The target is a Lactococcin 972 family bacteriocin from Lactobacillus.

Target sequence: MKKSKKLIASLTATCAAVMLSTSPVLAATVYEHGGVWNYGVGKKYVWSYYSHHRLTHKSSVEGKYYSSSGWVSPGTEARASAEKAQHGNKSYFDVE

Starting antibody Fv, with heavy (H:) and light (L:) chains each numbered sequentially: VH: QVQLQQWGAGLLKPSETLSLTCAVYGGSISYYYWSWIRQPPGKGLEWIGEIYYDGTTEYNPSLKSRVTMSVDTSKNQFSLKVSSVTAADTAVYFCARLSWSTLALGVWGKGTTVTVSS VL: QSVLTQPPSASGTPGQRVSISCSGSSSNIGSANVWWYQQLPGTAPKLLIFQNNQRPSGVPDRFSGSKSGTSASLAISGLRSEDEADYYCAAWDKSVEATVFGTGTKVTVL

Predicted starting complex, target first:
Amino acid sequence: MKKSKKLIASLTATCAAVMLSTSPVLAATVYEHGGVWNYGVGKKYVWSYYSHHRLTHKSSVEGKYYSSSGWVSPGTEARASAEKAQHGNKSYFDVE
Amino acid sequence: QVQLQQWGAGLLKPSETLSLTCAVYGGSISYYYWSWIRQPPGKGLEWIGEIYYDGTTEYNPSLKSRVTMSVDTSKNQFSLKVSSVTAADTAVYFCARLSWSTLALGVWGKGTTVTVSS
Amino acid sequence: QSVLTQPPSASGTPGQRVSISCSGSSSNIGSANVWWYQQLPGTAPKLLIFQNNQRPSGVPDRFSGSKSGTSASLAISGLRSEDEADYYCAAWDKSVEATVFGTGTKVTVL
Repeated sequence: MKKSKKLIASLTATCAAVMLSTSPVLAATVYEHGGVWNYGVGKKYVWSYYSHHRLTHKSSVEGKYYSSSGWVSPGTEARASAEKAQHGNKSYFDVE
Repeated sequence: QVQLQQWGAGLLKPSETLSLTCAVYGGSISYYYWSWIRQPPGKGLEWIGEIYYDGTTEYNPSLKSRVTMSVDTSKNQFSLKVSSVTAADTAVYFCARLSWSTLALGVWGKGTTVTVSS
Repeated sequence: QSVLTQPPSASGTPGQRVSISCSGSSSNIGSANVWWYQQLPGTAPKLLIFQNNQRPSGVPDRFSGSKSGTSASLAISGLRSEDEADYYCAAWDKSVEATVFGTGTKVTVL
């Protein structure tokens, strides 16, 4: 199993996951599966924002708890955030 | 800021291939969707399709058999070909960019008039 | 349904409110956001409304959009002579896998 330190989950269900450190701030913008993904961890929160113009999509995170935008219509940014856990924070997106 | 300039042959005979090019100024072609839309004289807008900067396409099924789009990232340009034209392909052709902030066609070229003679 | 239906024309005098309907189906307006474009004579379309009811920077607040079920509406309040243009709604249609435009509405200011 190969860890590409950034993304691994694009293989079967268009899902991607990023393990986020406990660093004070880490934020990224990447273009994945035809959409744009903004994710990160701040001082108090972990987040995942994903947009696609044609396909139904979803954002979710694991922090102190799981949070999900649910499935969002094309053309709207899916947003999920949760309070930051001590470790094991993750950001996800999915595309139908 | 971002501007689109488009060009190509404006007069065609039936059965010829329409070929248009759109150049991107003031921004990069990378990481965007690029679209073509046409408007027959006195009529409404018709979506022809789109191409992502990596070459992935989505074509209007009504035109898909005759349409080819391509992108040339080294020239910061994208193009449209429509084969086997008829008078029904007479229109003004627009190129446009999907803007991520609106998820809509936010930047448009000025249009190229294409006339297919009889 | 591969096209969104709009009235062919609408008119009003300066200061009046004009509304333009856009009728679609569950595969387009019922499942995706609606955009509106303004096309002044001899020009390319310009984005007027996105996400059903949002205005881009520079679009006056007298333009408003709404969506209900499989229909959408554009309203122009305080009509002005510069509003004389063609107006098109648009949406992604997941059934035909294409962006579909409305039939267009010519707004005349009298």

All the structures and binding effects here are computed, and it would take experiments to confirm them.

With H:Y33->F, the binder is predicted to grip the target more loosely than the starting design does. In the start, this CDR-H1 tyrosine rests against target G34 and H53 and hydrogen bonds to the backbone of G34. Phenylalanine keeps the ring but lacks the hydroxyl, so losing that bond is the likely cost, though the variant gives no reliable pose to check. The start remains the current lead.

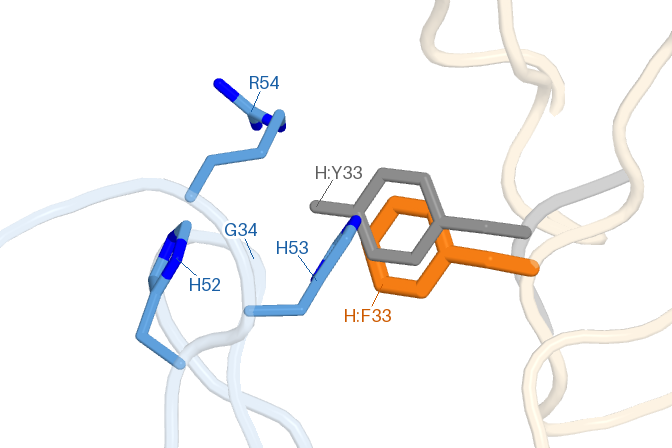
H:Y33->F beside target G34, H52, H53 and R54, with the old side chain in gray, the new one in orange and target residues in blue. Each close-up shows one of several predicted models, with close polar atoms joined by dashes; some don't hold up in repeat predictions, and the text doesn't count them.

Modeling suggests that with H:Y33->F + L:N33->H, the binder loses affinity. The second swap replaces a CDR-L1 asparagine that hydrogen bonds to target T76 and the backbone of G75. Histidine can also form hydrogen bonds, but it is bulkier, and its placement here is uncertain. All we can say is that it does not rescue the phenylalanine swap.

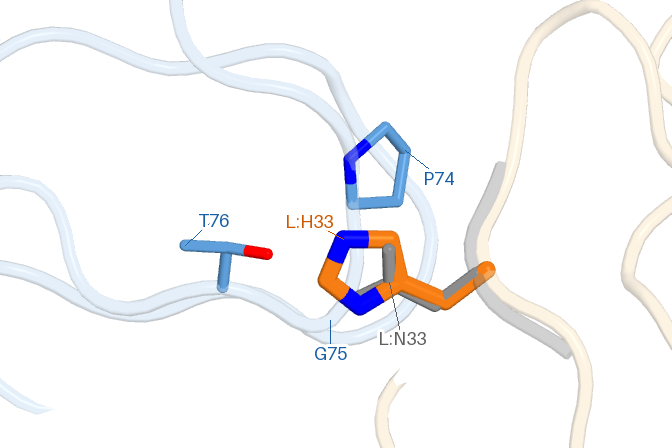
L:N33->H near target P74, G75 and T76, with the variant laid onto the earlier design's pose.

The H:Y33->N swap sharply decreases predicted affinity. Asparagine offers a polar group, but on a much shorter side chain with no ring. No dependable structure emerges, so the explanation is an inference: it probably can neither cover target H53 nor reach the G34 backbone as tyrosine does.

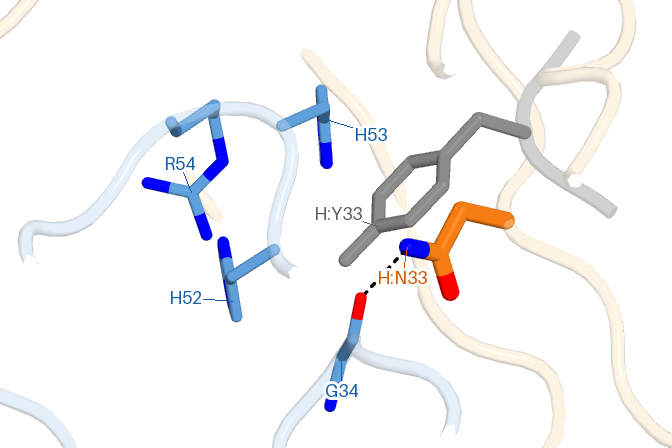
H:Y33->N beside target G34, H52, H53 and R54.

Once H:Y33->G + L:Q51->L is made, the binder is expected to hold the target far more loosely than the current lead does. Glycine removes the tyrosine side chain altogether, while leucine cannot make the hydrogen bond that the CDR-L2 glutamine forms with the backbone of target G75. The binding geometry is unresolved, and either swap could contribute to the loss.

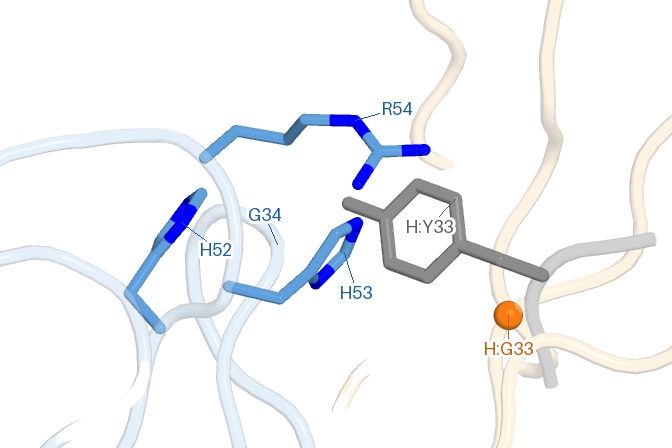
H:Y33->G beside target G34, H52, H53 and R54.

Modeling suggests that with L:A32->I + L:Q51->D, the binder gains affinity. The CDR-L1 alanine has no consistent contact with the target, whereas isoleucine reaches the nonpolar ring of target P74. The shorter aspartate gives up glutamine's bond to the target G75 backbone and only grazes G75 and T76. Elsewhere, L:W35 settles against target G75, and L:W92 loses its hydrogen bond to the backbone of target R54. This comparison cannot tell us which swap helps, and both go forward in the new current lead.

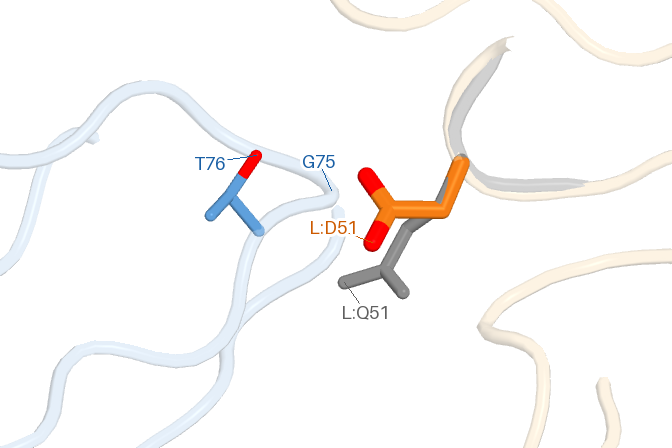
L:Q51->D near target G75 and T76, with the old binder laid onto the new pose.

Together, H:W100->K + H:L103->D greatly reduce computed affinity. These CDR-H3 residues supply broad nonpolar contact, the tryptophan against target Y31, G35 and V36, and the leucine against target S51, H53 and G75. The variant cannot be placed with confidence. A plausible reason is that charged groups are costly to pull out of water and make poor substitutes for hydrophobic packing.

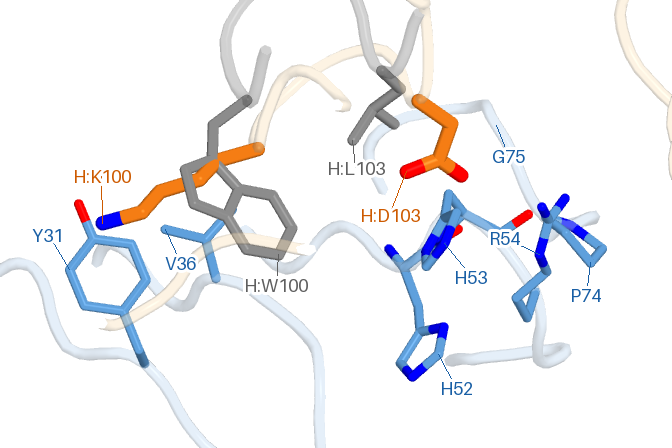
H:W100->K + H:L103->D laid onto the earlier design's pose, among target Y31, V36, H52, H53, R54, P74 and G75.

With H:E50->D, the predicted grip is far looser than the current lead's. This CDR-H2 glutamate lies against target H53, hydrogen bonds to it, and forms a salt bridge with target R54. Aspartate has the same charge but is one carbon shorter. There is no trustworthy pose for it, but the result suggests that reach matters here and negative charge alone is not enough.

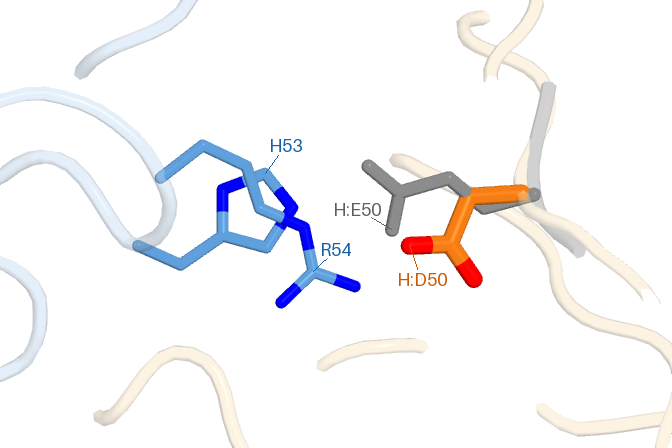
H:E50->D near target H53 and R54, with the variant laid onto the earlier design's pose.

Modeling indicates that with L:N33->A, the binder gains a great deal of affinity. The asparagine touches target G75 and hydrogen bonds to its backbone and to target T76. Alanine gives up those bonds but still sits against G75, and its own backbone now hydrogen bonds to the backbone of target P74. The smaller side chain seems to let the two loops meet main chain to main chain, a fit that may be worth more than the bonds it replaces. This variant becomes the current lead.

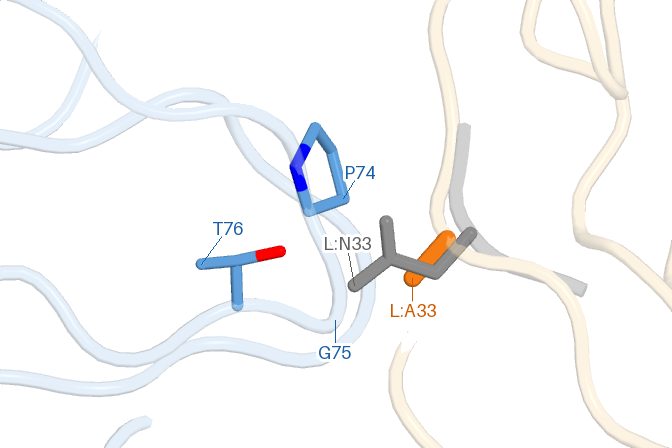
L:N33->A beside target P74, G75 and T76.

The L:D51->H swap lowers predicted affinity. In the current lead, the aspartate now rests on target T76 and hydrogen bonds to it. Histidine keeps a hydrogen bond to T76 but loses the packing, and L:A33 loses both its backbone bond to target P74 and its contact with G75. The larger ring may be disturbing the close fit of the neighboring loop.

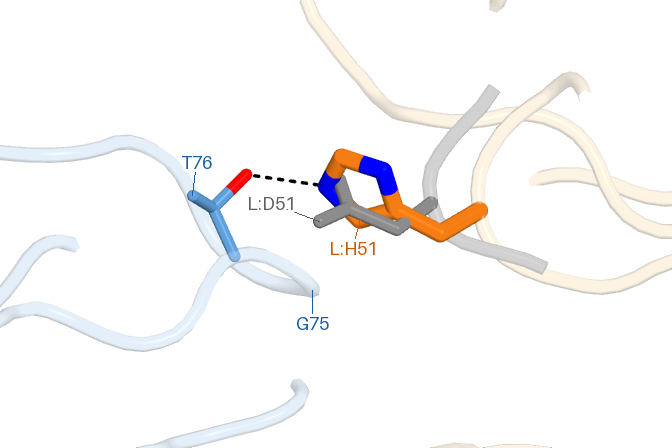
L:D51->H beside target G75 and T76.

When H:E50->D is made in the current lead, which now carries L:A33, the binder is expected to grip far more loosely. This time there is a structure to inspect. Aspartate keeps the salt bridge to target R54 but no longer bonds to or touches target H53, and H:L103 also comes away from H53. Glutamate's extra length appears to be what lets one side chain engage both target residues.

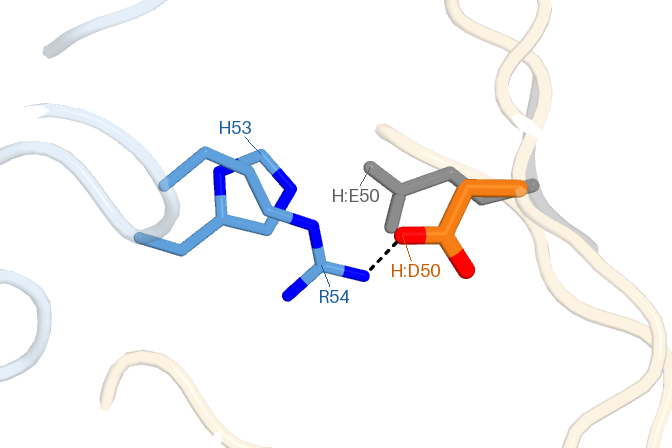
H:E50->D beside target H53 and R54.

Modeling suggests that with H:Y33->Q, the binder loses much of its affinity. Glutamine is longer than asparagine and can donate a hydrogen bond, but it has no aromatic face to lay against target G34 and H53. Its position remains uncertain. Since phenylalanine incurs a milder penalty than either amide, the ring probably matters in its own right, alongside the hydroxyl.

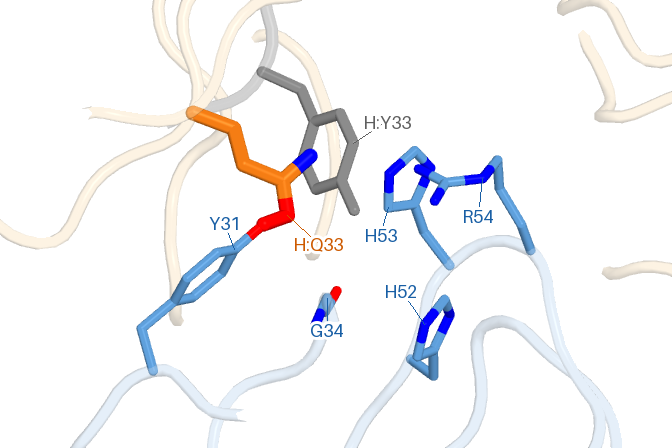
H:Y33->Q among target Y31, G34, H52, H53 and R54.

The H:E58->Q swap leaves predicted affinity about the same. This CDR-H2 glutamate pairs with target R54 in the starting design, but with target K2 in the current lead. Neutral glutamine makes no lasting contact at all. A salt bridge that changes partners between models and can be removed at little cost is probably a minor contributor. The current lead keeps its glutamate.

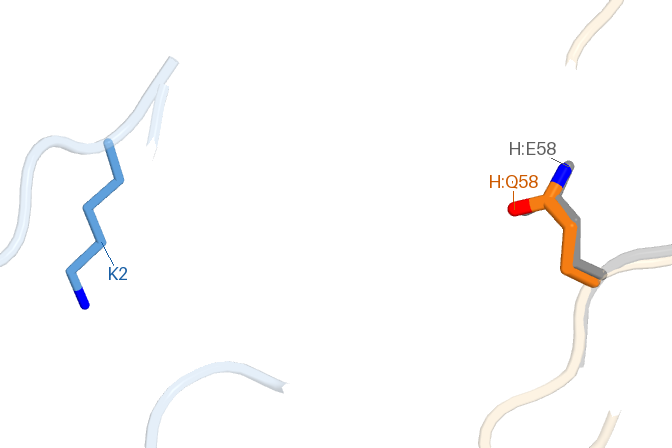
H:E58->Q shown with target K2.

With H:Y31->V + L:D51->H, the binder is predicted to hold on more loosely than the current lead. Valine in CDR-H1 still contacts target Y31, as the tyrosine does. Histidine keeps the bond and packing with target T76 and even adds a hydrogen bond to the target G75 backbone. Yet L:A33 again loses its hold on target P74 and G75. That echo of the single histidine swap points to the light chain, though the valine's share is unknown.

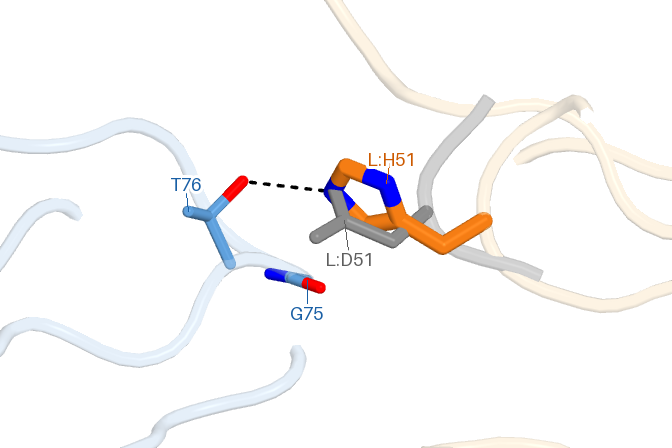
L:D51->H beside target G75 and T76.

Modeling indicates that with L:I32->A, the binder gains affinity. Restoring the starting alanine trades isoleucine's packing against target P74 for a light brush with S73 and P74. H:L103 loses contact with target H53, but L:W92 regains its hydrogen bond to the target R54 backbone. Less bulk may let the light chain seat better, at least with L:A33 next door. This variant becomes the current lead, retaining L:A33 and L:D51.

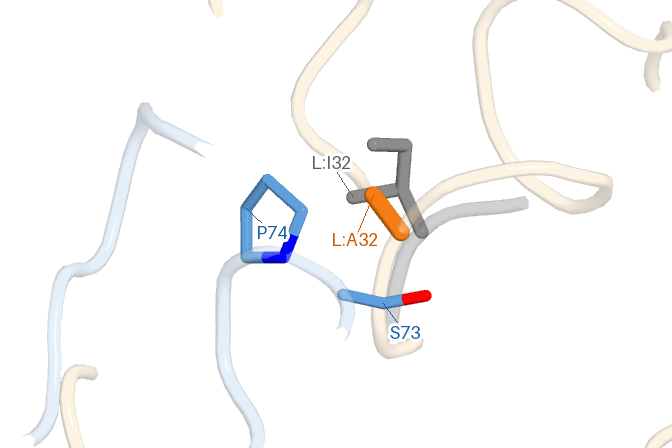
L:I32->A beside target S73 and P74.

The H:Y52->V swap cuts computed affinity steeply. The CDR-H2 tyrosine only skims target Y31, whereas valine packs against it. H:Y33 also picks up target Y31, and H:W100 gains target T29 while losing G35. These contacts do not readily explain so large a drop. The tyrosine may help position the surrounding heavy-chain loops.

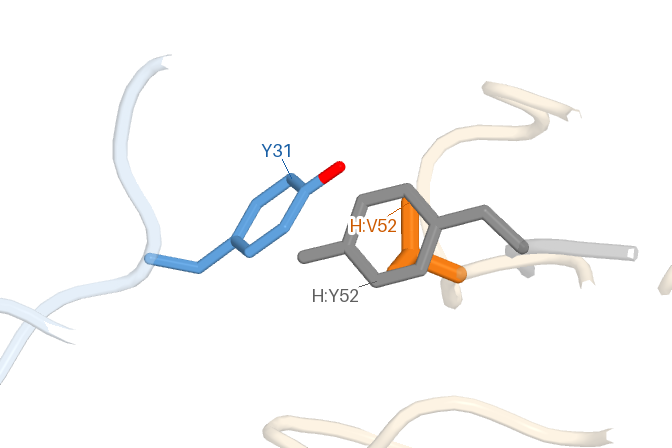
H:Y52->V beside target Y31.

Once H:E50->S + H:L103->Y is made, the expected grip is far looser than the current lead's. Serine has neither the length nor the charge that glutamate brings to target H53 and R54. Tyrosine may also crowd the space that leucine fills against target S51 and G75. With two swaps and no convincing pose, the loss cannot be divided between them.

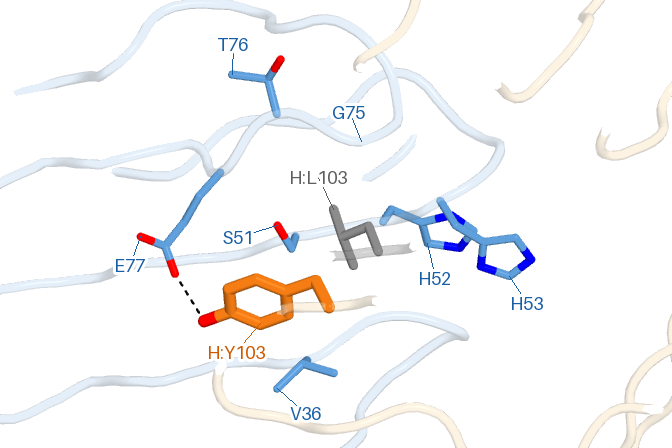
H:L103->Y laid onto the earlier surroundings of target V36, S51, H52, H53, G75, T76 and E77.

Modeling suggests that with H:E58->Y + H:L98->Q, the binder loses a great deal of affinity. Tyrosine replaces the current lead's salt bridge to target R54 with a hydrogen bond and packing. In CDR-H3, glutamine abandons leucine's contact with target H53 and bonds to target Y31 instead. H:Y52 gains contact with target Y31, and H:L103 with target H52 and H53. However, H:Y33 loses its bond to target G34 and its packing on H53, and H:W100 leaves target G35. Disrupting the sensitive H:Y33 contacts is a plausible cause, though neither swap is tested alone.

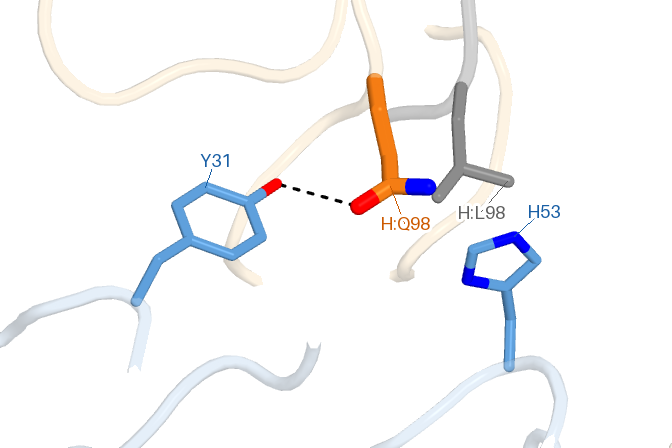
H:L98->Q beside target Y31 and H53.

The best design overall carries L:N33->A + L:Q51->D, with L:A32 back as it began, and is predicted to bind far better than the start.

Final sequence: VH: QVQLQQWGAGLLKPSETLSLTCAVYGGSISYYYWSWIRQPPGKGLEWIGEIYYDGTTEYNPSLKSRVTMSVDTSKNQFSLKVSSVTAADTAVYFCARLSWSTLALGVWGKGTTVTVSS VL: QSVLTQPPSASGTPGQRVSISCSGSSSNIGSAAVWWYQQLPGTAPKLLIFDNNQRPSGVPDRFSGSKSGTSASLAISGLRSEDEADYYCAAWDKSVEATVFGTGTKVTVL

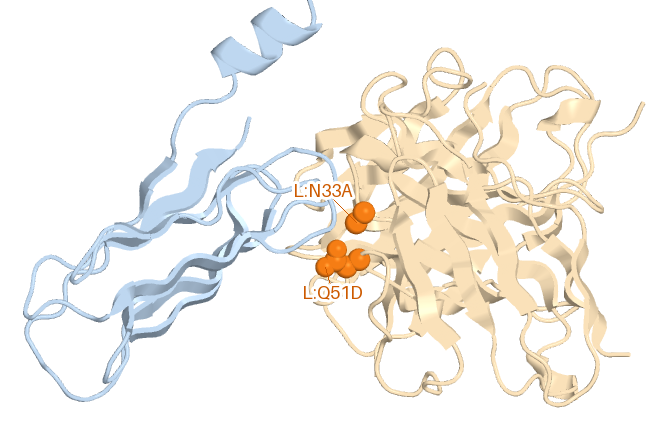
The whole final complex, with the target in pale blue, the binder in pale orange and the side chains that differ from the start as orange spheres.

The predictions favor a heavy chain built around target H53 and R54. That means tyrosine at H:33, with a ring to cover target G34 and H53 and a hydroxyl for the G34 backbone, and glutamate at H:50, long enough to engage both H53 and R54. They also favor keeping H:L98, H:W100 and H:L103 hydrophobic, although that evidence comes only from paired swaps. H:Y52 is worth preserving despite its slight contact, while the charge at H:58 looks dispensable.

On the light chain, the predictions favor small side chains facing the target loop from S73 to T76. Alanine at L:33 gives the largest predicted step forward and allows a backbone bond to target P74. Beside it, alanine suits L:32 better than isoleucine, aspartate at L:51 bonds to target T76, and L:W92 holds target R54. The things to avoid are bulk against that loop, a shorter acid at H:50, loss of the ring or hydroxyl at H:33, and charged or polar replacements for the hydrophobic residues of CDR-H3.